Designing a minibinder against bacterial riboflavin kinase

This site on bacterial riboflavin kinase poses a problem of mixed chemistry. Exposed hydrophobic side chains lie among charged groups and loop backbone, so a binder must cover the nonpolar surface while accommodating polar groups that would otherwise bond to water. All structures and effects on binding here come from a structure prediction model and are presumably reasonable guesses, but none is measured.

Target sequence: MKTDNAVVFGRAVKGLGVSQGFTEIAWVKDQLNSKGKIVPYPGTFNLEVEDPDGLERLKKIRKGKGFEITPEDPSFCSAMCIPVVVEGSVNGVMVIPEVADYPVSKVEIIASCNIRDTLSINDGDLVKLEVTVPDE

Starting binder, 83 residues: MTPEELLLEAWDFSFKNSPEEKEKKIEEAKEEIRNGGYTLEEVEEFKRFAEELVYGPGGPNPEMRKIFKKLLEFIEKKLKEMS

A model of the two together, with the target as the first chain:
Amino acid sequence: MKTDNAVVFGRAVKGLGVSQGFTEIAWVKDQLNSKGKIVPYPGTFNLEVEDPDGLERLKKIRKGKGFEITPEDPSFCSAMCIPVVVEGSVNGVMVIPEVADYPVSKVEIIASCNIRDTLSINDGDLVKLEVTVPDE
Amino acid sequence: MTPEELLLEAWDFSFKNSPEEKEKKIEEAKEEIRNGGYTLEEVEEFKRFAEELVYGPGGPNPEMRKIFKKLLEFIEKKLKEMS
């Protein structure tokens, strides 16, 4: 499977910060560590994919191989996590909540570091995202 | 009020209050968005933040998602009217 088809560019966007609580939940942290080898830095790094070709590639990436965070609290939905690399440098996972109508352009990334600080990324910057697991 | 401030206010209020009070707060937010003279860019920001509240991995329980989805639908309609 060609890795070039697994590259997407998205624009860094500010979030409300509500995802910080998600990453601090014990069963979330445990599964990110056991299944994804991530000790999560609180919150998500958010991108919006703007170009039409990028949206098609994102659609394919979301169907890729990854792992599922299975909730212990029934008020939460499950989420698919797909291993990614940000700017060729920082490993993380793209988190896809398993809900109807999840926005087609939205990317939410969890990593073991503050991606913005580590890579000196500002709001509006165009950011490269690659899938680290080919074939899916 | 900025899109961020308005949505966070509605979120904090709804998290703490009864179903009836949540519905009232959402209707107040709609009126502010309708009448507040927001730019296209600001209404796009409203959409993005509301999507986080409705769809984010740490988003609200099903009842809260349903209420904020009503707000998101209003915002989407507003955007369509503006474009």
């Amino acid at each position: 499977m060609k890795t070039d088809n697994a590259v997407v560019f998205g624009r860094a966007v500010k979030g409300l910060g509500v995802s910080q609580g998600f990453t601090e939940i014990a069963w979330v942290k445990d599964q990110l560590n056991s299944k994804g080898k991530i000790v999560p830095y609180p919150g998500t790094f958010n991108l919006e994919v703007e170009d039409p070709d990028g949206l098609e590639r994102l659609k394919k990436i979301r169907k890729g191989k990854g792992f599922e965070i299975t909730p212990e609290d029934p008020s939460f939905c499950s989420a698919m996590c797909i291993p990614v690399v940000v700017e060729g440098s920082v490993n993380g996972v793209m988190v896809i909540p398993e809900v109807a109508d999840y926005p087609v352009s939205k990317v939410e990334i969890i990593a073991s570091c503050n991606i913005r600080d580590t890579l000196s990324i500002n709001d509006g910057d165009l950011v490269k995202l690659e899938v680290t697991v080919p074939d899916e | 009020m900025t899109p961020e401030e308005l949505l966070l206010e509605a979120w904090d209020f709804s998290f703490k209050n009864s179903p009836e009070e949540k519905e009232k707060k959402i209707e107040e937010a709609k009126e502010e968005i309708r009448n507040g003279g927001y730019t296209l860019e600001e209404v796009e920001e409203f959409k993005r933040f509301a999507e986080e509240l409705v769809y984010g991995p740490g988003g609200p329980n099903p009842e809260m998602r349903k209420i904020f989805k009503k707000l998101l639908e209003f915002i989407e309609k507003k955007l369509k009217e503006m474009s």

At the outset, binder helices 1 and 3 meet the target's Leu16 and Val18. Binder Tyr55 lies against the target's Val99–Pro103 loop, and binder Pro57 against target Phe22, Val95 and Pro97. Salt bridges join binder Glu4 to target Lys14 and binder Lys69 to target Asp101. Each round makes substitutions in the current lead, the best design up to that point, and is compared with it.

1. R48I+P57V is expected to enhance affinity, and becomes the current lead. Ile48, in helix 3, keeps the arginine's contacts with target Val13 and Glu48. Val57, in the following loop, still touches target Phe22 and Val95, leaves Pro97, and gains a backbone hydrogen bond to Glu108. Unlike proline, valine has a backbone NH to donate, which may help, although the two substitutions share the credit.

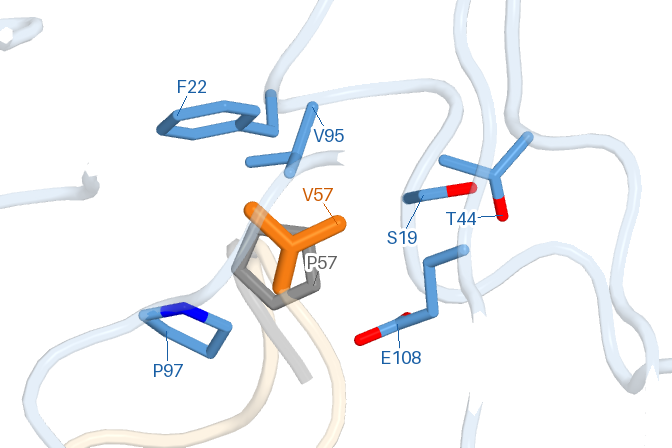
P57V near target Phe22, Val95, Pro97 and Glu108, with the old side chain gray, the new one orange and target residues blue. The close-ups each come from a single predicted structure, whose polar contacts are dashed; the discussion ignores those that don't recur across predictions.

2. With E52D, the binder is predicted to bind more tightly, and the substitution is kept. Glu52, in helix 3, hydrogen-bonds to the backbone of target Leu16 and Val18. The shorter aspartate retains the Leu16 bond and adds a salt bridge to target Lys106. That pairing apparently outweighs the nearby negative charge of target Glu108.

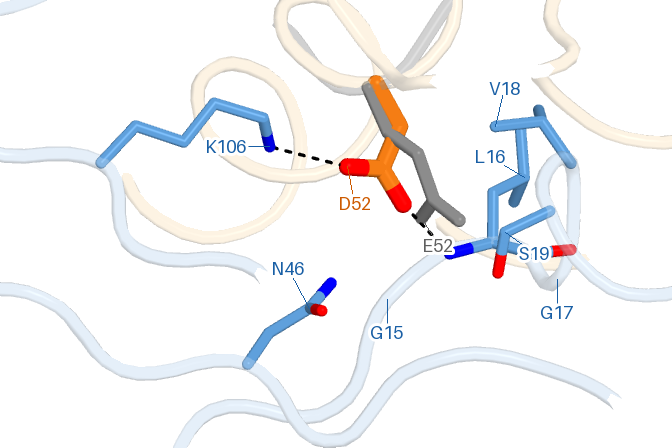
E52D with target Leu16, Val18 and Lys106.

3. D52K+N61L is predicted to be very harmful and is discarded. No reliable binding pose emerges, so the new contacts are unknown. Binder Asn61, in a loop, has no stable target contact to lose, whereas Lys52 replaces the partner of target Lys106 with a like charge. Charge reversal is therefore the likelier cause.

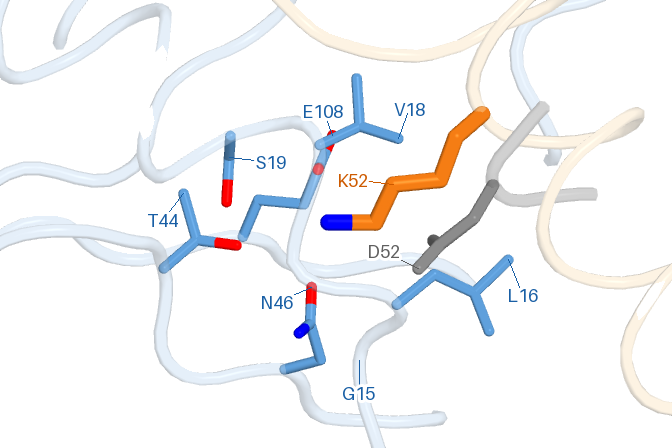
D52K amid target Leu16, Val18, Asn46 and Glu108.

4. E4K+F49I is expected to reduce affinity, so the current lead stands. In helix 1, Lys4 loses the salt bridge to target Lys14 and only grazes Leu16. In helix 3, Ile49 touches target Leu16 but not Gly15, whereas the phenylalanine covers both. The pose shifts, and binder Leu7 and Leu8 lose hold of Leu16. Either substitution could be responsible.

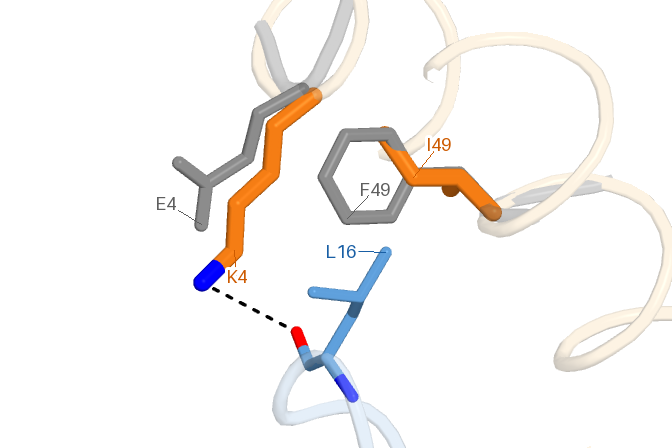
F49I and E4K around target Leu16, with the old binder laid onto the new pose.

5. The binder carrying I48R+D52E is predicted to bind more weakly and is set aside. Arg48 keeps the contact with target Val13 and adds a hydrogen bond to the Lys14 backbone. Glu52 still bonds to the target's Leu16 backbone but loses the Lys106 salt bridge. Since this undoes round 2, the longer acid is the natural suspect.

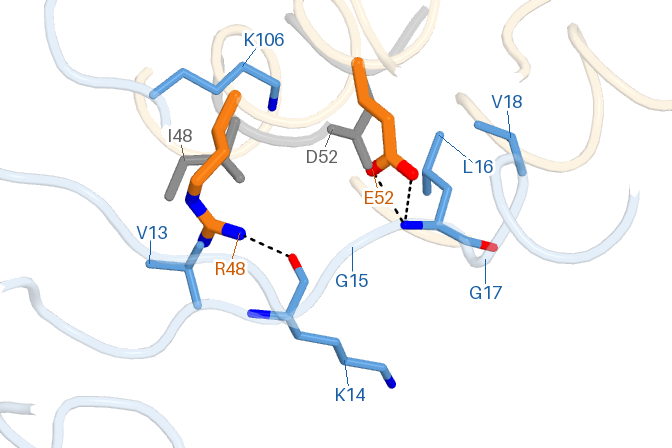
D52E and I48R with target Val13, Lys14, Leu16 and Lys106.

6. Y55A is predicted to be harmful, and the tyrosine stays. From helix 3, its ring spans target Val99, Asp101, Tyr102 and Pro103, while alanine reaches only Tyr102. A methyl group presumably leaves too much of this loop uncovered, even though binder Val57 picks up contacts nearby.

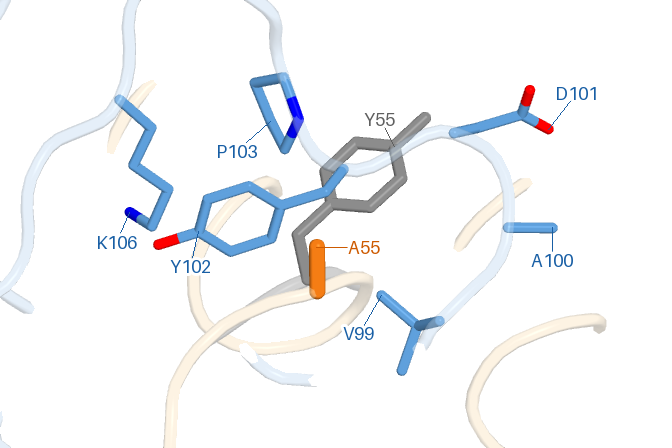
Y55A beside target Val99, Asp101, Tyr102 and Pro103.

7. Weaker binding is expected from V57S, which is not adopted. Serine keeps the backbone hydrogen bond to target Glu108 and adds another through its side chain. It still touches target Phe22 but loses Val95. An extra hydrogen bond, which must compete with water, seems poor payment for lost hydrophobic contact.

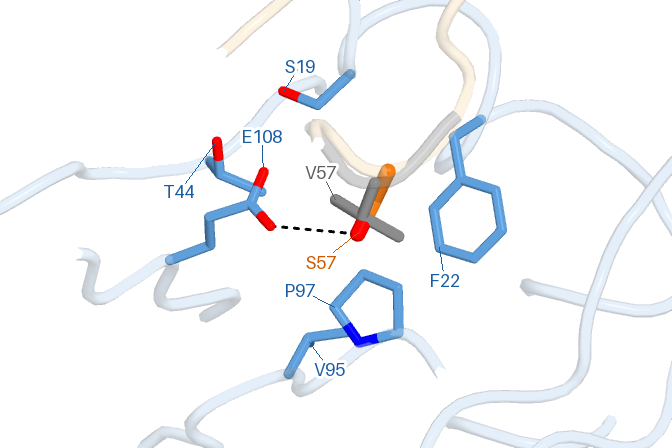
V57S among target Phe22, Val95 and Glu108.

8. L7F+Y55V is expected to reduce affinity, leaving the current lead unchanged. Phe7, in helix 1, meets target Leu16 just as leucine does. Val55 touches target Val99, Tyr102, Pro103 and Lys106, but no longer Asp101. A small branched side chain may cover this loop less well than a flat ring, though Phe7 could also contribute.

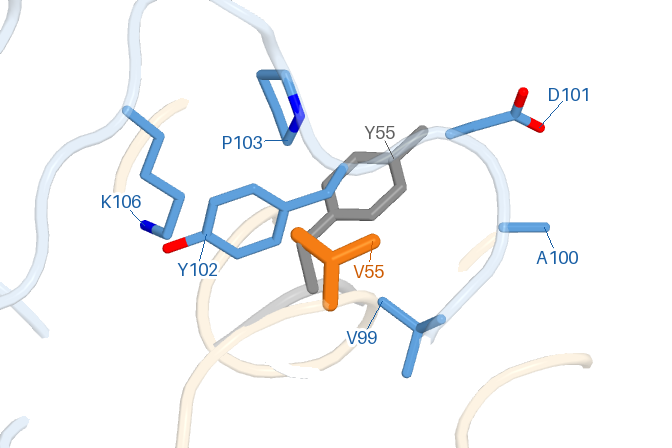
Y55V with target Val99, Asp101, Tyr102, Pro103 and Lys106.

9. For L7I+D52Y the prediction is much weaker binding, and neither substitution is kept. Ile7 loses steady contact with target Leu16. Tyr52 lies against target Leu16, Val18 and Ser19, but forms neither the backbone hydrogen bond nor the Lys106 salt bridge. Binder Glu4 also parts from target Lys14. Added bulk at position 52 probably cannot replace the aspartate's polar bonds.

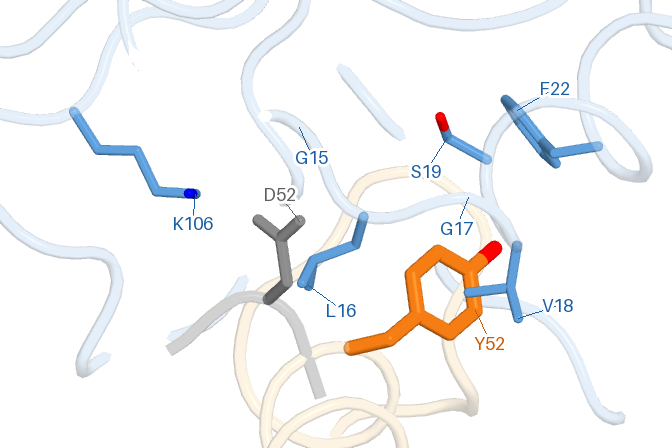
D52Y near target Leu16, Val18, Ser19 and Lys106.

10. K22L+I48R is predicted to be helpful and gives a new current lead. Binder position 22, in helix 2, has no lasting target contact with either side chain. Arg48 holds target Val13, as isoleucine does, and also hydrogen-bonds to the Lys14 backbone. Binder Val57 gains target Ser19, Thr44 and Pro97. The arginine's bond is a plausible benefit, here with Asp52 intact, unlike in round 5, but an indirect effect of Leu22 cannot be excluded.

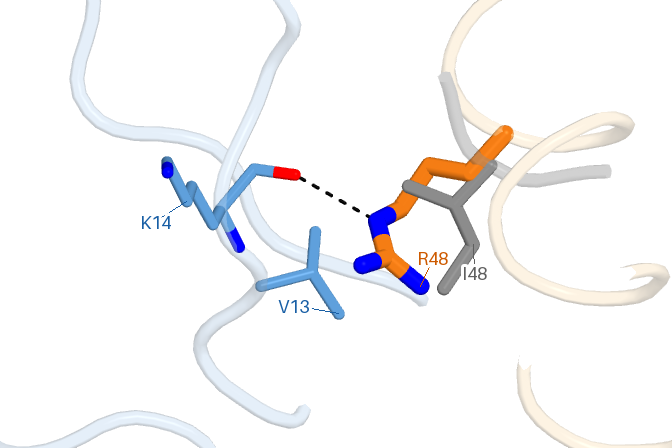
I48R beside target Val13 and Lys14.

11. Affinity is expected to rise with W11Y+F15Q, and both substitutions are carried forward. In helix 1, Tyr11 rests against target Val18 as the tryptophan does, while neither Phe15 nor Gln15 of the binder steadily touches the target. The contacts do not explain the gain.

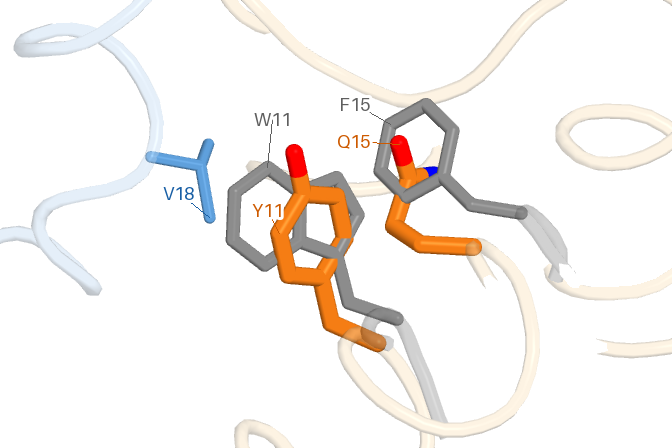
W11Y and F15Q, with target Val18.

12. L8Y+Y55F is predicted to be harmless but no improvement, so the current lead remains. Tyr8, in helix 1, takes over the leucine's contact with target Leu16. Phe55 covers the same stretch of the target's Val99–Pro103 loop as tyrosine, suggesting that the ring matters more than its hydroxyl.

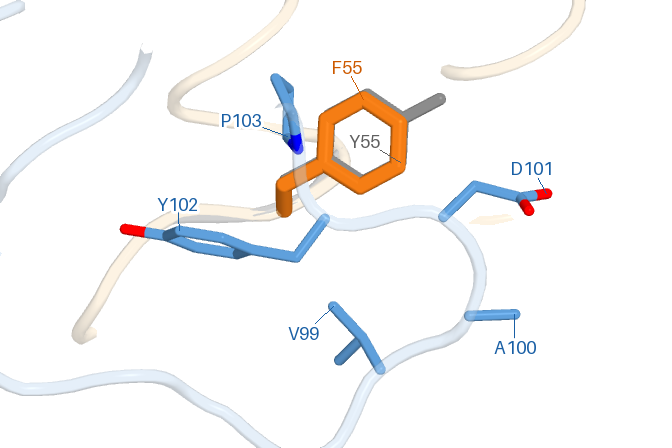
Y55F against target Val99, Asp101, Tyr102 and Pro103.

13. L8F leaves predicted affinity about the same and is not taken up. Phenylalanine, like leucine, contacts target Leu16. Together with round 12, this suggests that position 8 accepts several large side chains and gains little from a ring.

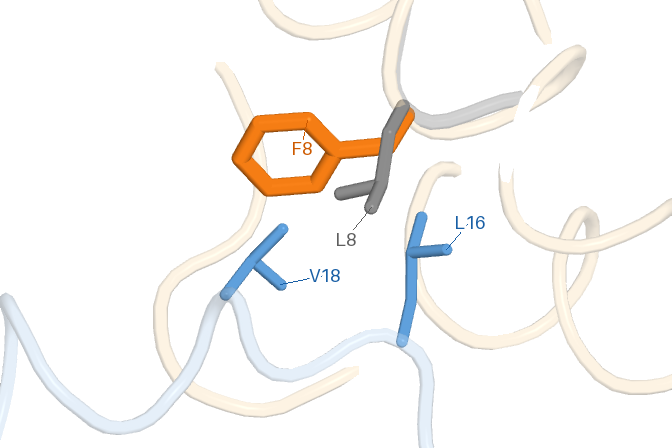
L8F near target Leu16 and Val18.

14. Little change in binding is expected from E4K+F49Y, and the current lead is retained. Lys4 trades the salt bridge to target Lys14 for contact with Leu16, while Tyr49 preserves the ring's contacts with target Gly15 and Leu16. The salt bridge thus looks dispensable. This points to Ile49 as the trouble in round 4, although the binders differ elsewhere too.

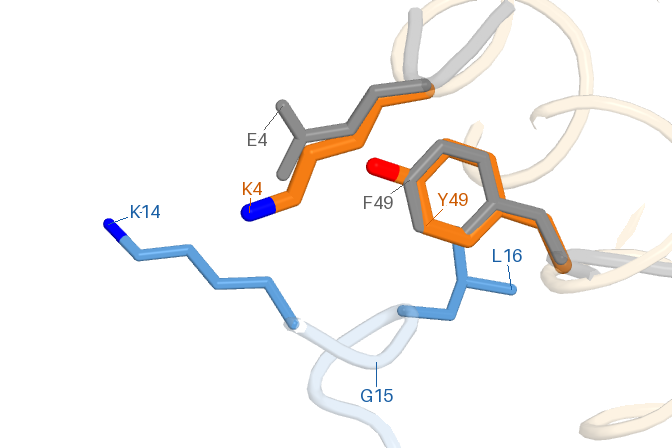
F49Y and E4K with target Lys14, Gly15 and Leu16.

15. L7M+Y11M is predicted to be harmful and is dropped. Met7 maintains the contact with target Leu16, but Met11 only brushes Leu16 and Val18, whereas tyrosine sits against Val18. Binder Val57 also loses target Ser19 and Thr44. A flexible chain may cover Val18 less well than a ring, though the two substitutions are not separated.

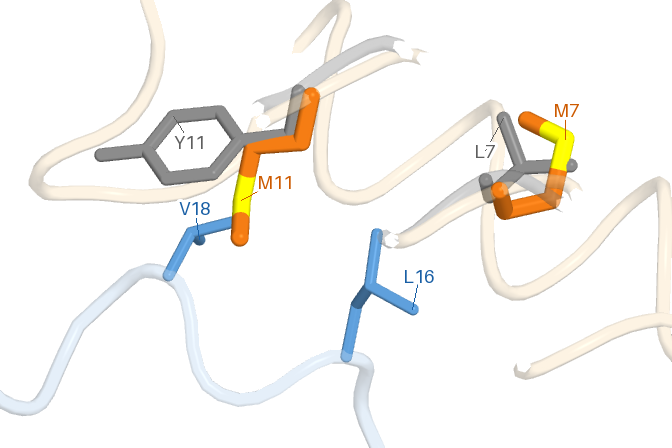
Y11M and L7M beside target Leu16 and Val18.

16. With L8Y+Y55M, the binder is predicted to bind more weakly, so the current lead holds. Tyr8 again meets target Leu16, and Met55 touches the same target loop residues as tyrosine. This design differs from that of round 12 only at position 55, which isolates methionine as poorer than phenylalanine. The contacts do not show why, but a rigid, flat ring may fit the loop better.

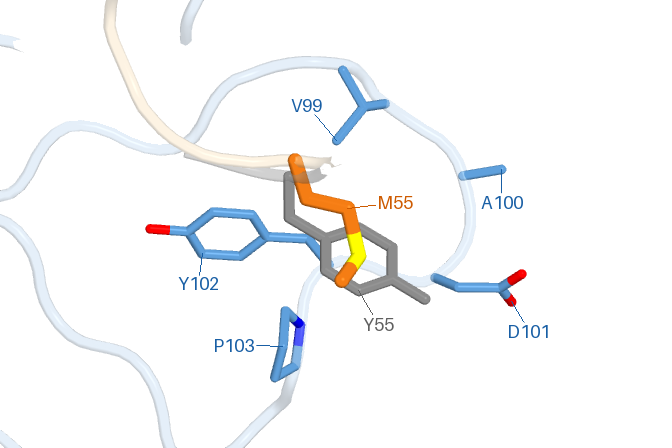
Y55M alongside target Val99, Asp101, Tyr102 and Pro103.

17. D52I+G58P is expected to reduce affinity sharply and is rejected. The model finds no dependable pose. Isoleucine's side chain cannot form the aspartate's bonds to target Leu16 and Lys106. Proline constrains the binder loop where Gly58 skims target Val18, Ser19 and Phe22, and might displace the neighbouring Val57. Either change could disrupt the interface.

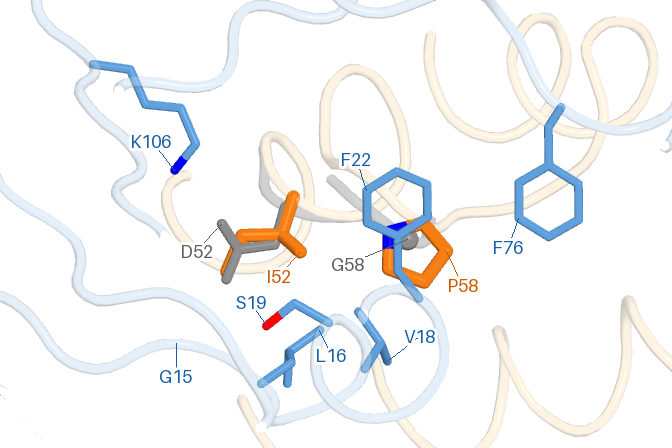
D52I and G58P with target Leu16, Val18, Ser19, Phe22 and Lys106.

The best design overall comes from round 11. It differs from the start by W11Y+F15Q+K22L+E52D+P57V, with Arg48 restored, and is predicted to bind far more tightly, through a confidently modelled interface.

Final binder: MTPEELLLEAYDFSQKNSPEELEKKIEEAKEEIRNGGYTLEEVEEFKRFAEDLVYGVGGPNPEMRKIFKKLLEFIEKKLKEMS

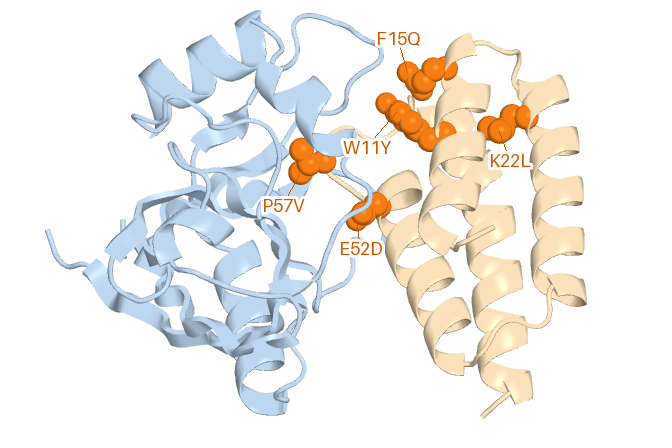
The whole final complex, with the target pale blue, the binder pale orange and side chains that differ from the start as orange spheres.

For this target, the predictions favor hydrophobic coverage around a precisely placed acid. Binder position 52 wants aspartate, which bonds to the target's Leu16 backbone and Lys106. Position 55 wants an aromatic ring, tyrosine or phenylalanine, against the target's Val99–Pro103 loop. Position 57 suits valine, which meets target Phe22, Val95 and Pro97 while its backbone bonds to Glu108.

Target Leu16 is well covered by binder Leu7, Leu8 and Leu53 and a ring at position 49. Binder Tyr11 suits target Val18, and binder Arg48 suits Val13 and the Lys14 backbone, though neither is tested alone. Binder positions 4 and 8 appear tolerant.

The predictions argue against replacing Asp52, especially with a positive or uncharged side chain, against small or flexible residues at position 55, and against serine at 57. On the less direct evidence of paired substitutions, they also discourage giving up the rings at positions 11 and 49.